Mutating a nanobody against a cyclic nucleotide-binding domain

The target is a cyclic nucleotide-binding domain-containing protein from Xanthomonadaceae, or possibly one domain of it: MGTGIVERLAADDGRRLIAALAEFRLLAGLDAAAAQLAQAGELLDVGTGQAFITQGAPETDVFFIVSGSVDVLVNGKVVNTRRAGDHVGEMAAIEPAQLRAATVTAREPTVVLKVPEIDFSRLRIHTPSSGGGWPRPFRAV

The starting binder is a 113-residue nanobody: DVQLQASGGGSVQAGGSLRLSCVASQNISSFIVMGWYRQVPGSQRERVALIFSGRTFYAGSVEGRFTISRDNAKNSIYLQMNNLKPEDSAVYYCRAFSSRAYWGQGTQVTVSS

The predicted pose of the binder on its target:
Amino acid sequence: MGTGIVERLAADDGRRLIAALAEFRLLAGLDAAAAQLAQAGELLDVGTGQAFITQGAPETDVFFIVSGSVDVLVNGKVVNTRRAGDHVGEMAAIEPAQLRAATVTAREPTVVLKVPEIDFSRLRIHTPSSGGGWPRPFRAV
Amino acid sequence: DVQLQASGGGSVQAGGSLRLSCVASQNISSFIVMGWYRQVPGSQRERVALIFSGRTFYAGSVEGRFTISRDNAKNSIYLQMNNLKPEDSAVYYCRAFSSRAYWGQGTQVTVSS
Repeated sequence: MGTGIVERLAADDGRRLIAALAEFRLLAGLDAAAAQLAQAGELLDVGTGQAFITQGAPETDVFFIVSGSVDVLVNGKVVNTRRAGDHVGEMAAIEPAQLRAATVTAREPTVVLKVPEIDFSRLRIHTPSSGGGWPRPFRAV
Repeated sequence: DVQLQASGGGSVQAGGSLRLSCVASQNISSFIVMGWYRQVPGSQRERVALIFSGRTFYAGSVEGRFTISRDNAKNSIYLQMNNLKPEDSAVYYCRAFSSRAYWGQGTQVTVSS
């Protein structure tokens, strides 16, 4: 069950959560980012079939899949599957004014780290161009 | 330097209640884990309650009787202890973790029969 995983993640001051996040491809080479996400995020248990992102919704949180797997649905049809080590919802950090393009539901008992878009966007060390402005999201490195 | 100041301990009869407070010298949102531990002389310090990643966790012996909470505006965490038992007598310590662990000085809780 997802609660057993969350209890284990809590037992060691979050070291296992930080280590798991550090292995995400999105965070490669950004070891400080994993700790920052663990600090800013909220672990959620998502039951089989439960949606945590809904197509058309305005929410902008980014989710890191810590355990389990999810289906990505567009107009009710499964178009992709993501699993532990993947993220979803990152387009909100690129285009915050856009509504959710897909629904995301758990395929099995799943644990995700929910991160507010603004905390996700702050992972960049420098602003684009010296002029400042809204930080760009990660690109795959 | 992070400082944690625990308070609220005291003596109470079994079945009574106490509320422990722990005030931090810095913004508590910067901690990954915060919680309460307790220790009787000669025993290992045991975990009582934690806040981690938006979740709360309790030792089985206190679940349903104790509630951990936090108030970010006051840089404080609390432990509400209800229906206290003599077995709950201990020194209670608050703890916070970010890059290292920080401990409060402890506050004595004594529950008499």

Residues are numbered sequentially along each chain, not by an antibody scheme. All structures and binding outcomes here are computed predictions, and none is measured experimentally.

The site combines helices, a loop and a strand edge. In the binder's CDR2, F52 lies against target L9, A10, G14, L17 and L43, while F57 covers target V6, E7 and A10. Binder S53 hydrogen-bonds to the target backbone at G41 and L43, and binder R55 forms a salt bridge with D45 on the target's strand. The target's loop residue D13 meets V33 of CDR1 and R95 and F97 of CDR3. Each mutant is made from the best design so far, called the parent, and compared with it.

The first mutant, S29P in CDR1, leaves predicted affinity about unchanged. The serine only grazes target Q39, and the proline makes no consistent contact, so little seems to be at stake. The starting design remains the parent.

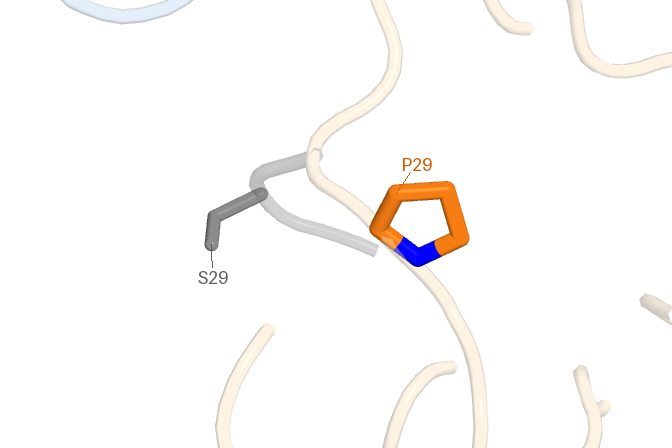
S29P, with the old binder laid onto the new pose, the old side chain gray and the new one orange; target residues, blue in other close-ups, are too distant to draw. Each close-up shows one of several predicted models, with close polar atoms joined by dashes; only those that persist from model to model count as bonds in the text.

F52L/S53E, in CDR2, is strongly disfavored by the calculation. The parent's helix contacts and strand hydrogen bonds give way to a complex that cannot be placed reliably. A charged glutamate may fit badly beside target G41 and L43, but the smaller side chain at 52 could also contribute. Neither mutation is kept.

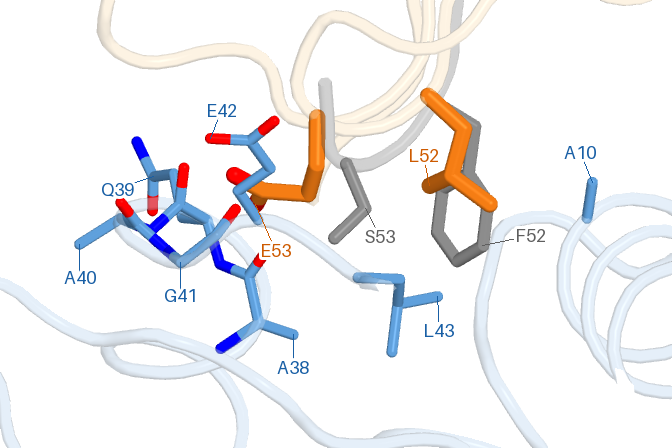
F52L/S53E laid onto the parent's pose, near target A10 and A38 through L43.

I32V/F57D is a far poorer predicted binder and is discarded. In the parent, I32 of CDR1 touches target Q39 and the F57 ring covers target V6, E7 and A10; the mutant has no dependable placement. Aspartate would remove that cover and bring a negative charge near target E7, although its effect cannot be separated from that of I32V.

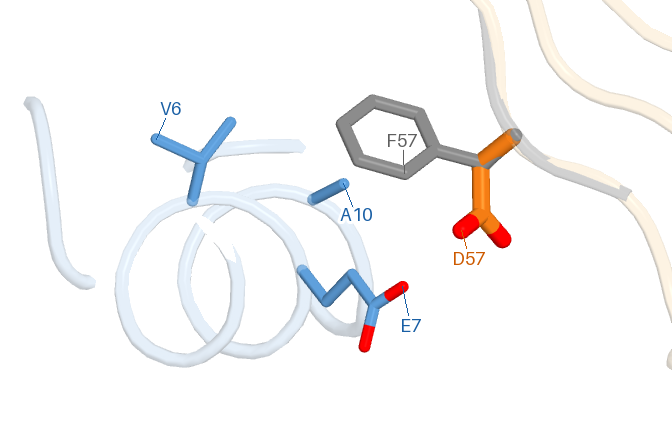
F57D laid onto the parent's pose, beside target V6, E7 and A10.

With R55S alone, predicted affinity is much lower, and the parent stands. Arginine rests against target V6 and pairs with D45, whereas serine is short and uncharged. Losing those interactions probably explains why the binding position becomes uncertain.

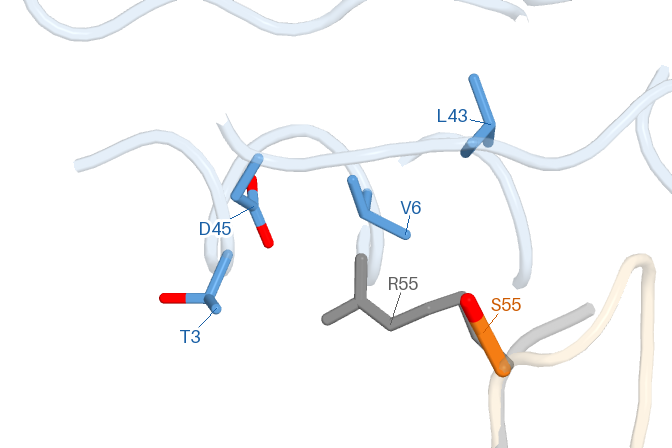
R55S laid onto the parent's pose, with target T3, V6, L43 and D45.

S30T/S53A is favored by the calculation and becomes the parent. In CDR1, T30 brushes target Q39 just as serine does. In CDR2, A53 gives up the serine's side-chain hydrogen bonds but still touches target L43 and keeps the backbone-to-backbone bond with it. The hydroxyl thus appears dispensable, and a methyl may suit this partly nonpolar spot, though the gain cannot be assigned to either mutation alone.

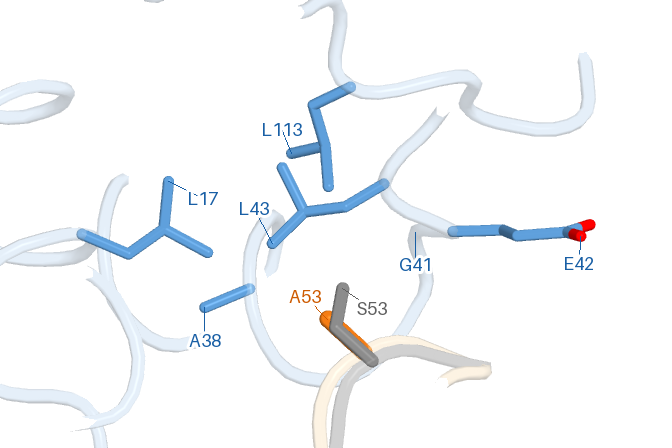
S53A among target L17, A38, G41, E42, L43 and L113.

On this parent, F52L makes the modelled interface deteriorate and is set aside. Leucine keeps the contacts with target A10, G14 and L17 but does not reach L9. In this arrangement, the longer reach of the ring seems useful.

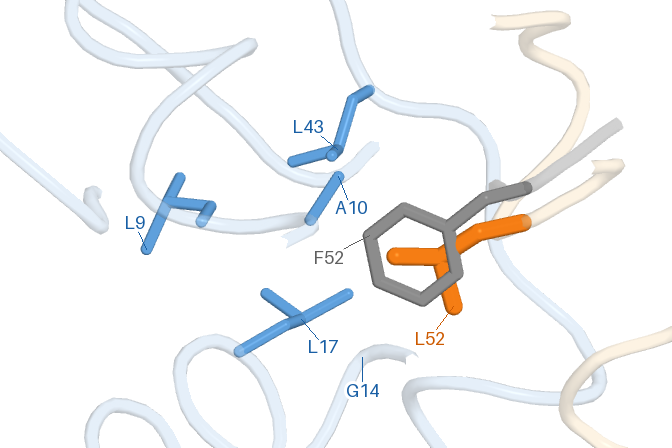
F52L with target L9, A10, G14, L17 and L43.

V33L/F52W is much less likely to bind, by the model, and is dropped. It enlarges both the side chain beside target D13 and the one against target L9, A10, G14 and L17. Crowding is a plausible cause, but no trustworthy complex emerges to show it.

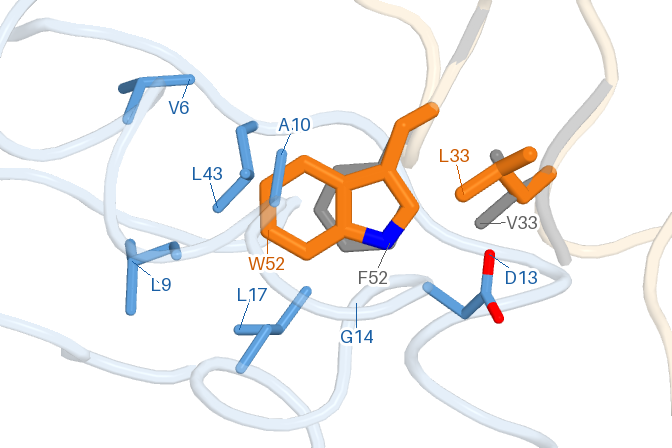
V33L/F52W laid onto the parent's pose, near target L9, A10, D13, G14 and L17.

A53I gives lower predicted affinity, so alanine stays. Isoleucine touches target A38 as well as L43, but the backbone hydrogen bond to L43 disappears. Elsewhere, binder F52 loses target L17, while binder I32 gains target A35 and Q39 and binder L50 gains target A10. The branched side chain probably pushes CDR2 off the strand, at a cost the added contacts do not repay.

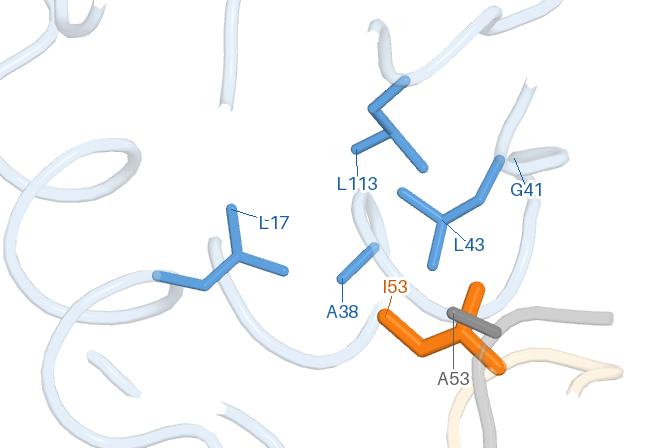
A53I among target L17, A38, G41, L43 and L113.

The calculation heavily disfavors T30H/F52Y. The mutant finds no convincing position on the target and is not kept. In the parent, T30 only skims target Q39 while F52 nestles against the helices, which makes tyrosine the likelier cause, though this pair cannot establish it.

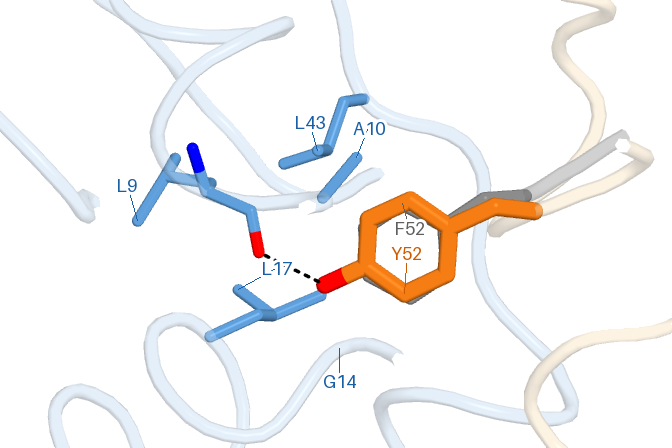
F52Y with target L9, A10, G14, L17 and L43.

F52Y/R95N is also a far poorer predicted binder, leaving the parent unchanged. Besides adding a hydroxyl at 52, it removes the CDR3 charge that pairs with target D13. Either could account for its uncertain placement.

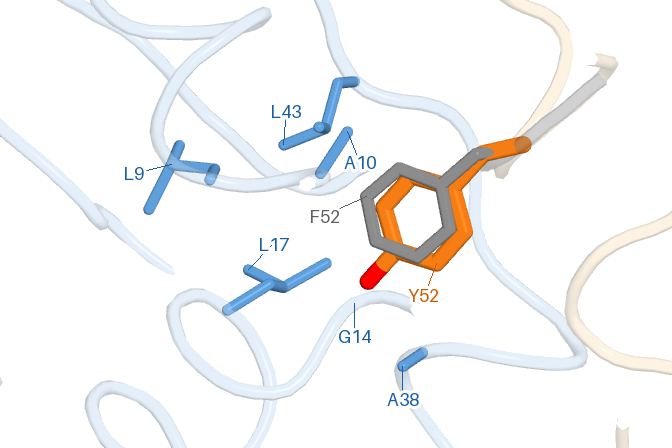
F52Y laid onto the parent's pose, near target L9, A10, G14, L17, A38 and L43.

F52Y by itself sharply lowers predicted affinity and is rejected. One added hydroxyl is enough to leave the complex poorly defined, so the previous two outcomes say little about T30H or R95N. The target surface at L9, A10, G14 and L17 is largely nonpolar and probably offers that hydroxyl neither room nor a partner.

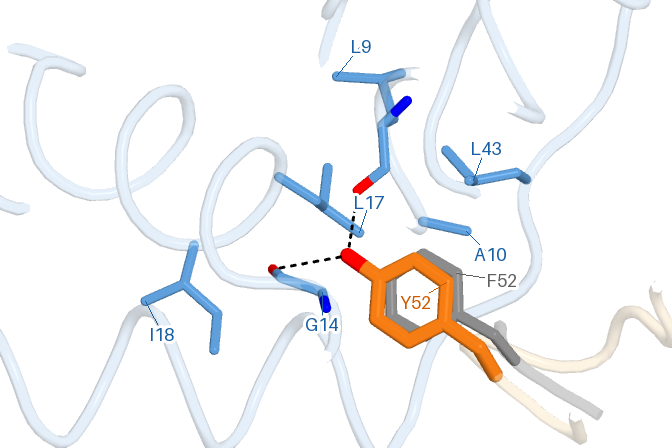
F52Y among target L9, A10, G14, L17, I18 and L43.

With G54R/R55G, in CDR2, the modelled interface deteriorates severely, and the parent is retained. Its G54 lightly touches target G41 and E42, while its R55 contacts target V6, bonds to the L43 backbone and pairs with D45. The mutant has no reliable binding position. An arginine one place earlier apparently cannot substitute, and replacing G54 may carry its own cost.

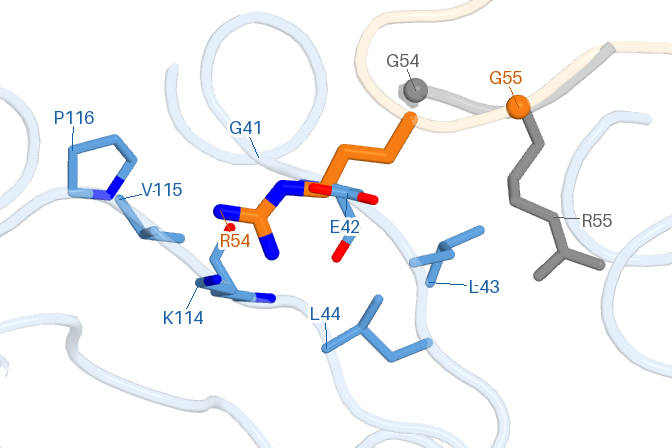
G54R/R55G laid onto the parent's pose, near target G41 through L44 and K114 through P116.

V33S, in CDR1, is a far better predicted binder and becomes the parent. Valine simply leans on target D13, whereas serine hydrogen-bonds to its backbone. A small polar group seems to suit this loop and let the binder settle differently: binder I32 gains target I18 and binder F97 gains target R15, while binder F52 loses target L9 and binder R55 loses target V6.

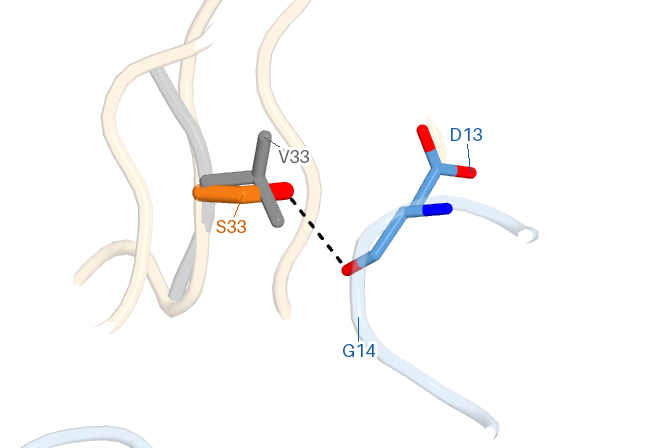
V33S beside target D13 and G14.

F52L, now made alongside S33, gives higher predicted affinity and is carried forward. Leucine touches target A10, G14 and L17, just as phenylalanine does in this parent, and binder F97 trades target D13 for I18. Only V33S distinguishes this mutant from the earlier, disfavored F52L single mutant. A reasonable inference is that once the ring no longer reaches target L9, leucine sacrifices little and allows a better fit.

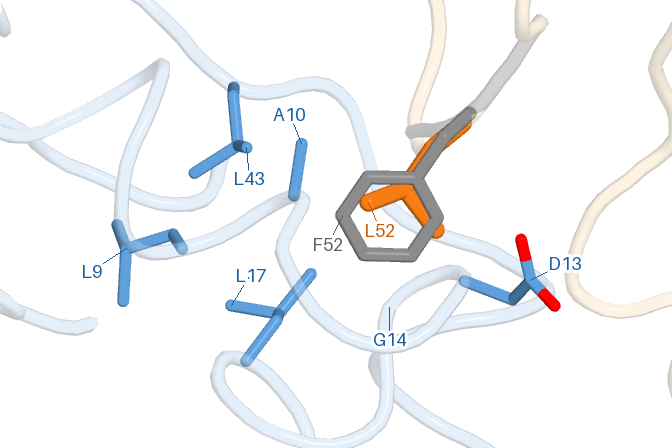
F52L with target L9, A10, D13, G14, L17 and L43.

R55V is much less likely to bind, by the model, and is not adopted. Valine still touches target L43 but loses both the hydrogen bond to its backbone and the salt bridge to D45. Together with R55S, this suggests that the position needs arginine's reach and charged tip.

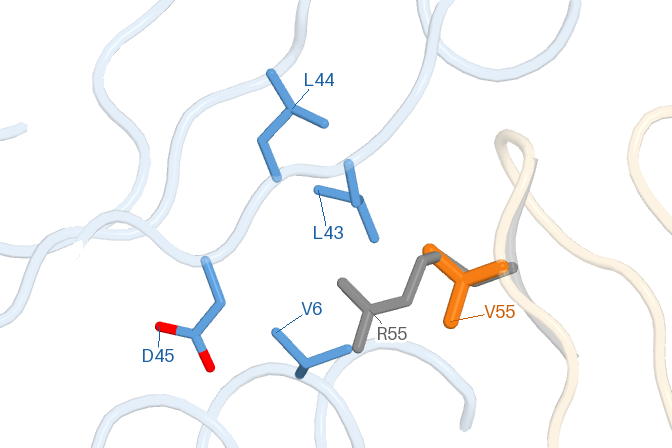
R55V with target V6, L43, L44 and D45.

The best design overall is S30T/V33S/F52L/S53A, a far better predicted binder than the start, with a confidently modelled interface: DVQLQASGGGSVQAGGSLRLSCVASQNISTFISMGWYRQVPGSQRERVALILAGRTFYAGSVEGRFTISRDNAKNSIYLQMNNLKPEDSAVYYCRAFSSRAYWGQGTQVTVSS

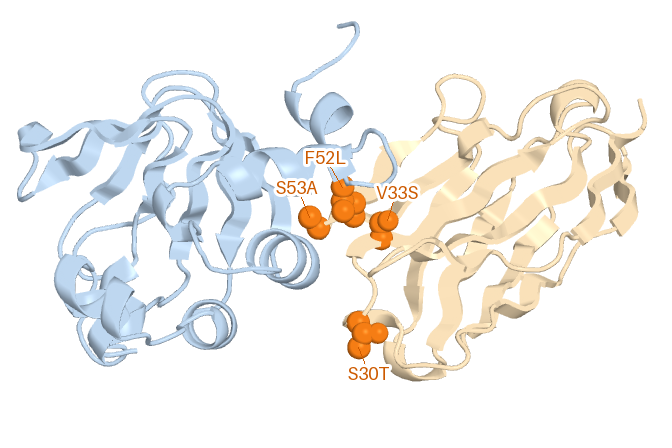
The final complex, with the target pale blue, the binder pale orange and the side chains that differ from the start as orange spheres.

The predictions favor a binder with polar anchors on either side of a nonpolar patch. At the target's strand, they favor binder R55 reaching target D45 and the L43 backbone, and a small residue such as alanine at 53 that lets the backbones pair. At the target's loop, they favor binder S33 bonding to the backbone of D13. That aspartate also pairs with binder R95 and hydrogen-bonds to framework Y37, though neither is tested alone.

Between these anchors, binder position 52 does best with a hydrophobic side chain matched to its setting: phenylalanine with V33, leucine with S33. Binder I32, F57 and F97 cover the neighboring helical surfaces, with their individual contributions unresolved. The predictions argue against tyrosine at 52, isoleucine at 53 and short, uncharged replacements for R55. Tryptophan at 52 and acidic residues at 53 or 57 also look unfavorable, but that evidence comes only from double mutants.